# Designing a minibinder against ribonuclease VapC

The target was the bacterial ribonuclease VapC.

Target sequence: MKGLDTNVLLRYFVADDSSQAVRAARFIKNNCTRETPGFINRIVLCELVWVLESAYGYARAEIVRLLEMMLRTAEFTVEDQAAAWAAVRHFAAGRCDFADALLALTNERAGCGSTVTFDRKATALAQFEPLK

Starting binder sequence: SKAIRRRLERMAKYFILAMKNAYKDYLRAVAAAKSGEGGGVTEAEALEAYRKRLKRYVRGFKKMVRLVLS

Computed backbone of the complex, before any changes:
């Protein structure tokens, strides 16, 4: 099983005529299968969302569609897929950054009653609790 | 730590690109406001949108740096 770095996923999803885009597509086609999927960890997932939003100017809805497509693709496996789906739903609702949602939901699945933070914006998510 | 440094350098490159794009969009919005083609967006509104975008990008960059360093 191969881990997929953010720059490979960027070339695959933000495909252009570059040789890197062609090579990324060929690698994924030849090496990521239902039986042996490409692995996407939570660091890569958060970085991908941030790069698409900040550097590529993708709208939140476009990023949500891409994430949903990734999560439905049998040739990919995401670290903690249930937390990723839940994070996508919260991100789509527009109340939080994707990284904040994934952090809190990963902790919730680990048995945490809440996640304590100094970040007041993050407390728009019910999973966060402010530290006084 | 060589792998962590390489990832941080790549993230900084994306951050610089994001800042350049935000500035270009701001200049475009100001030009449109001056020509009357901006759909009613004033220069002051363009500046405020630019400031909010920069703030968002800086916050996001800091979070990503923290994630990589953890």

All structures and binding outcomes described here were predicted, not measured.

## Candidate 1

Y14L and L17I, both in the binder's first helix, ranked lower than the starting design, the initial incumbent. Y14 had packed against target L10, W50, V51 and A55, and L17 against target A55. The candidate could not be placed reliably. Leucine may have been too small to replace the ring, although neither change was tested alone.

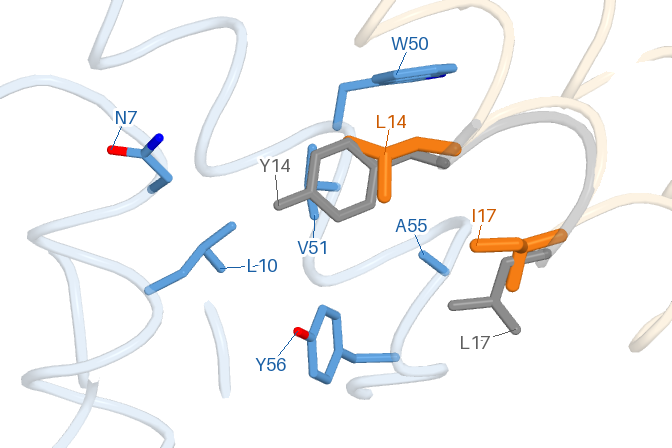
Y14L and L17I near target L10, W50, V51 and A55, with old side chains gray, new ones orange and target residues blue. These views use one predicted model apiece and draw its polar contacts as dashes; the text follows the consensus of the predictions, so the two can differ.

## Candidate 2

With M64K in the second helix, computed binding went down. Methionine had lain against target C46, E47 and W50, and no dependable pose emerged for lysine. Despite the nearby glutamate, this largely nonpolar site probably accommodated a charge poorly.

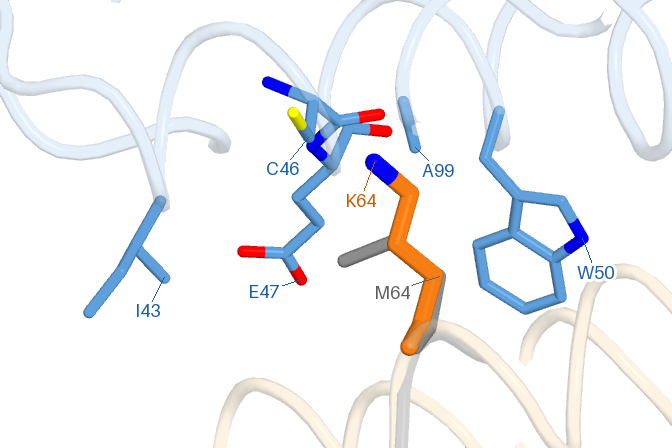
M64K laid onto the earlier pose, beside target C46, E47 and W50.

## Candidate 3

The second-helix pair K63E and L67R scored below the incumbent. K63 had formed salt bridges with target D97, D100 and D119, while L67 touched target I43 and C46. The new pose was uncertain. Repulsion between acids, a charge on a hydrophobic patch, or both could have been responsible.

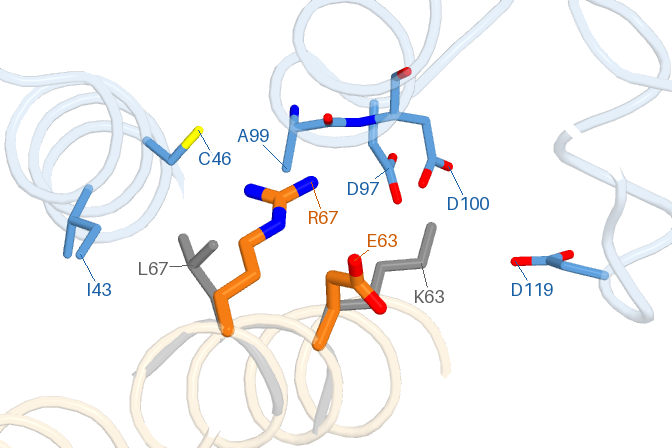
K63E and L67R laid onto the earlier pose, near target I43, C46, D97, D100 and D119.

## Candidate 4

L67F was predicted to impair binding. The change kept the position hydrophobic, yet the binder had no convincing placement. The space beside target I43 and C46 perhaps suited leucine better than a larger, rigid ring.

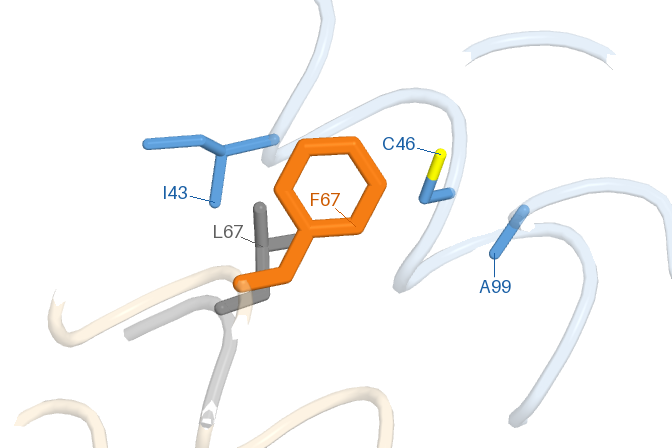
L67F beside target I43, C46 and A99.

## Candidate 5

M11L and Y57R, one in each helix, ranked about level with the incumbent and were not kept. L11 preserved methionine's packing on target W50 and added E47. Like tyrosine, R57 rested on target S54 and hydrogen-bonded to its backbone, and it also reached the backbone of E53. Target A55 exchanged contact with binder Y14 for A18. The extra contacts brought no clear net gain.

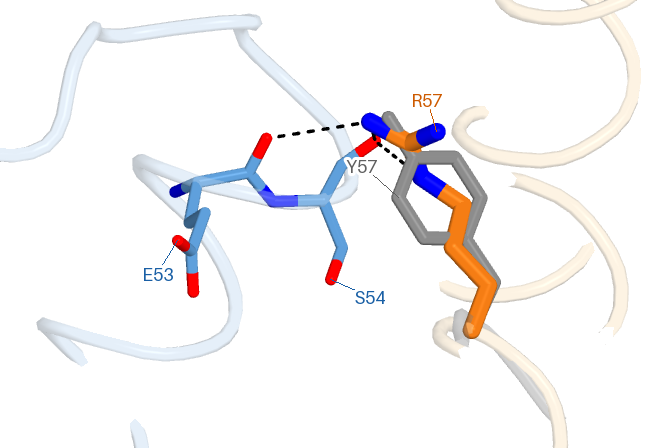
Y57R beside target E53 and S54.

## Candidate 6

A18L, in the first helix, ranked lower. Alanine's methyl group had sat against target S54, and the leucine variant lacked a trustworthy pose. The helix probably passed too close to the target here to admit a larger side chain.

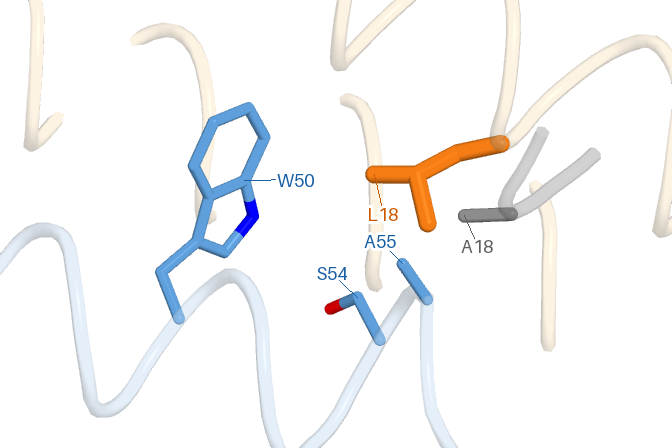
A18L near target W50, S54 and A55.

## Candidate 7

Computed binding went down with R7K and R59E. In the first helix, R7 had paired with target D5 and E47. In the second, R59 had bridged target D97, D100 and D119 and leaned on K121. No reliable complex was obtained. Charge reversal facing the aspartates was a plausible cause, though lysine's shorter reach could also have mattered.

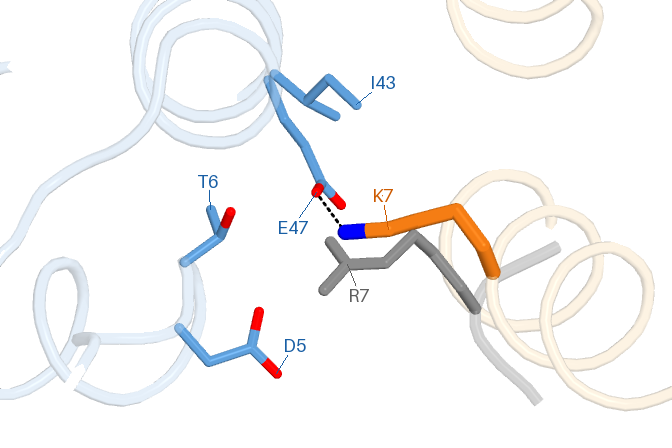
R7K near target D5, T6, I43 and E47.

## Candidate 8

R10K and F15W, both in the first helix, scored below the incumbent. R10 had made salt bridges to target D5 and E47, and F15 had packed against target W50. Although charge and aromatic character were conserved, the pose became uncertain, suggesting that shape mattered at one or both positions.

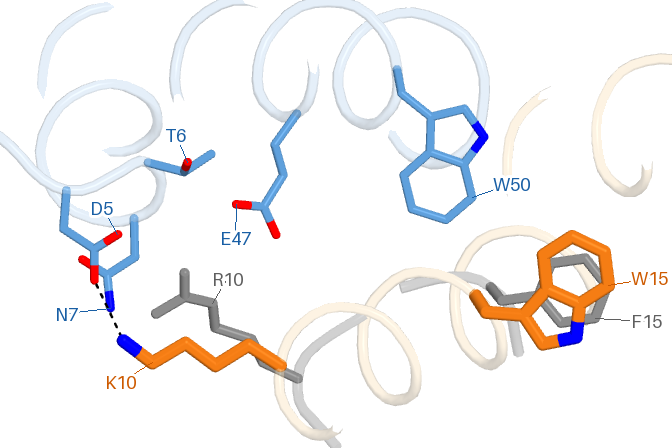
R10K and F15W near target D5, E47 and W50.

## Candidate 9

Y57T ranked higher and became the incumbent. Threonine still packed on target S54, but tyrosine's hydrogen bond to the S54 backbone gave way to a backbone hydrogen bond with target W50. Binder R53 now bonded to the S54 backbone, and A18 reached target A55.

The smaller residue may have let the helices settle more favorably. The gain came even though binder M11 lost its packing on target W50, Y14 its packing on A55, and K63 its salt bridge to D119.

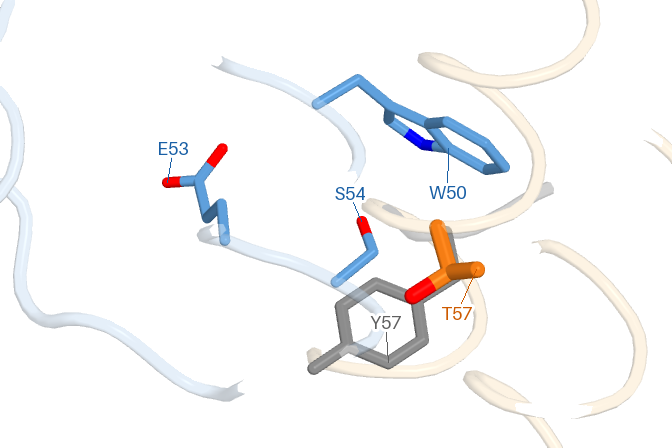
Y57T beside target W50, E53 and S54.

## Candidate 10

F15G with M64R scored far below the incumbent. Both original residues had packed on target W50, with M64 also touching C46 and E47, and the variant could not be positioned with confidence. Glycine removed a ring and may have weakened the helix, while arginine put a charge where lysine had already fared poorly. Their effects could not be separated.

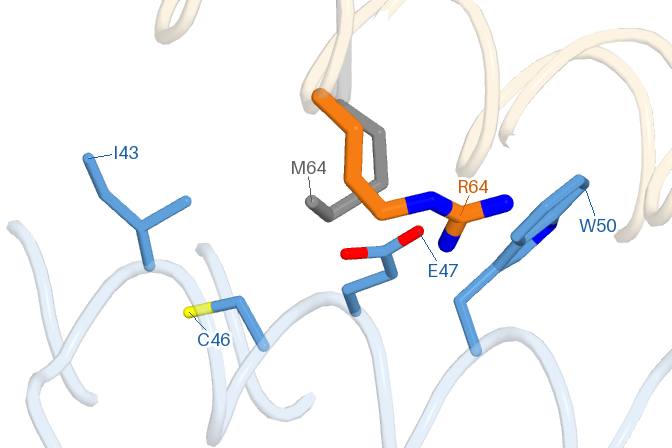
M64R laid onto the earlier pose, near target C46, E47 and W50.

## Candidate 11

R10Q and M11T were predicted to improve binding, and both were carried forward. Q10 replaced arginine's salt bridges to target D5 and E47 with a hydrogen bond to E47. M11 had by now only grazed target E47 and W50, whereas T11 hydrogen-bonded to the former and packed on the latter. Binder Y14 also gained contact with target T6, and T57 a hydrogen bond to target S54. Shorter, neutral polar residues apparently fitted better around E47, at least as a pair.

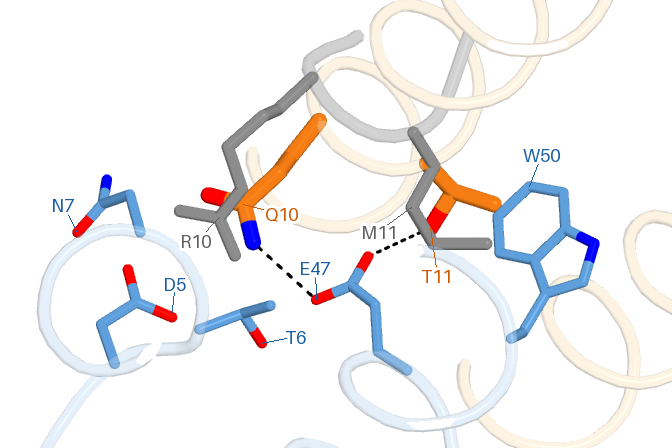
R10Q and M11T near target D5, T6, N7, E47 and W50.

## Candidate 12

Q10H combined with the reversion T57Y ranked far lower. Q10 had hydrogen-bonded to target E47, and T57 to target W50 and S54, but the new contacts could not be modelled reliably. Restoring tyrosine undid an earlier gain, and histidine may have been a poor match for glutamine's flexible amide.

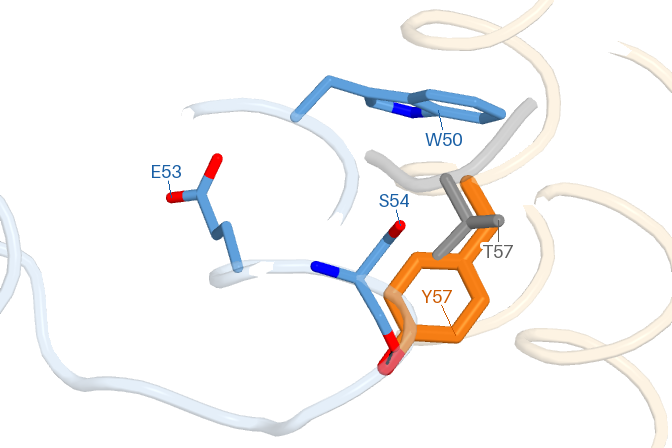
T57Y beside target W50, E53 and S54.

## Candidate 13

Computed binding went up with V68I, near the end of the second helix, and the change was kept. Valine had made no consistent target contact, and isoleucine only brushed target I43. Elsewhere, binder M64 gained packing on I43, and Y14 a hydrogen bond to the backbone of target N7. The contact at position 68 explained little, so the effect may have been indirect.

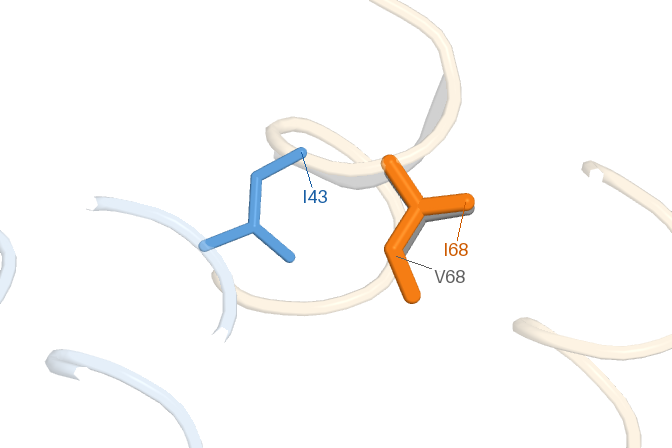
V68I beside target I43.

## Candidate 14

The double reversion Q10R and T11M scored far below the incumbent. Q10 had by then hydrogen-bonded to target D5, N7 and E47, and R10 restored salt bridges to D5 and E47. M11 packed on target E47 and W50 but lacked threonine's hydrogen bond. Meanwhile, binder Y14 lost its contacts with target T6, N7 and E47. The longer side chains perhaps kept that ring from seating fully, at a cost the salt bridges did not repay.

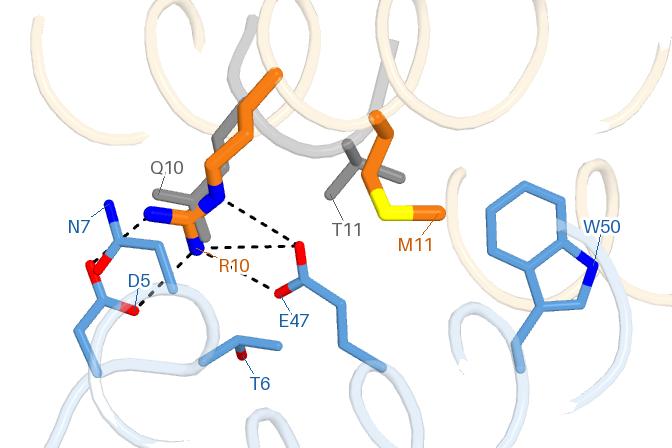
Q10R and T11M near target D5, T6, N7, E47 and W50.

## Candidate 15

Y14F together with M64I ranked higher and replaced the incumbent. F14 retained tyrosine's packing on target T6, L10, E47, W50 and V51, and packed against N7 instead of hydrogen-bonding to its backbone. I64 kept methionine's contacts with target C46, E47 and W50 but lost I43. The hydroxyl seemed dispensable, but the contacts did not explain the gain or assign it to either change.

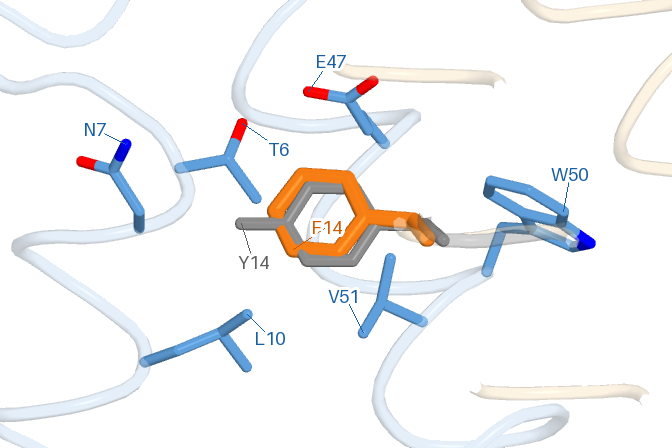
Y14F among target T6, N7, L10, E47, W50 and V51.

## Candidate 16

F15A and A18F were predicted to impair binding severely. F15 had touched target W50, and A18 target S54 and A55. The variant had no dependable pose. It probably gave up useful packing at position 15, crowded position 18 as leucine may have done, or both.

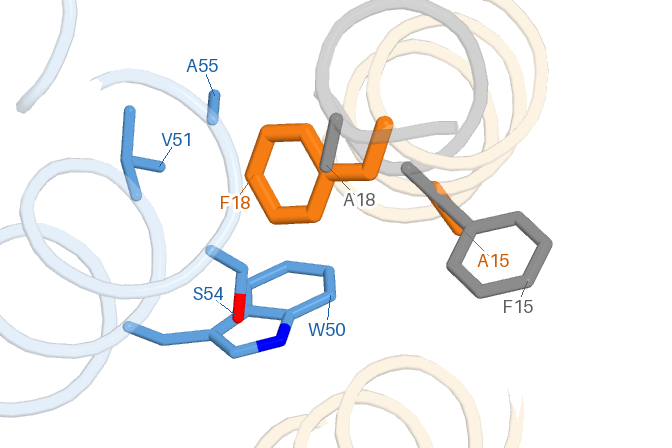
F15A and A18F near target W50, V51, S54 and A55.

## The final design

Candidate 15 was the best overall and ranked far higher than the start, with a confidently predicted interface. It carried R10Q, M11T, Y14F, Y57T, M64I and V68I.

Final binder sequence: SKAIRRRLEQTAKFFILAMKNAYKDYLRAVAAAKSGEGGGVTEAEALEAYRKRLKRTVRGFKKIVRLILS

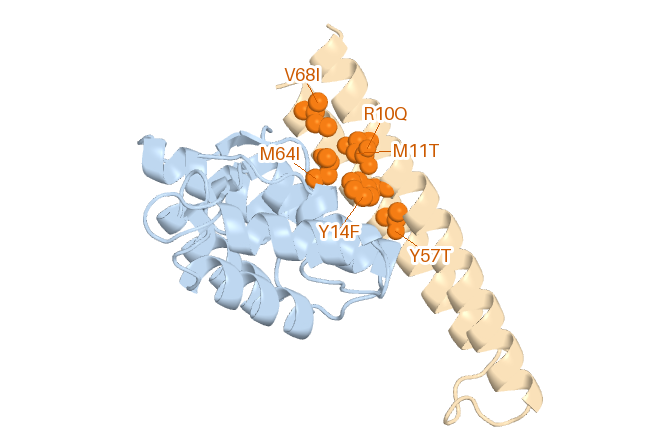
The final complex, with the target pale blue, the binder pale orange and side chains that differ from the start as orange spheres.

## What the predictions favored

The predictions favored hydrophobic packing around target W50, supplied by binder F14, F15, F61 and I64, with L67 on target C46. Nearby, binder L17 and a small A18 lay against target A55, whose backbone took a hydrogen bond from N21. F61 and N21 were never varied.

Positive side chains faced the target's acids: binder R7 at D5 and E47, and R59 and K63 at the cluster of D97, D100 and D119. At binder positions 10 and 11, however, glutamine and threonine were preferred as a pair, although Q10 was not among the final model's steady contacts. Threonine also outranked tyrosine at position 57, beside target S54.

The predictions argued against bulk at binder position 18, a ring at 67 and a positive charge at 64. Less directly, because the changes came in pairs, they also discouraged acids at 59 or 63 and removal of the rings at 14 or 15.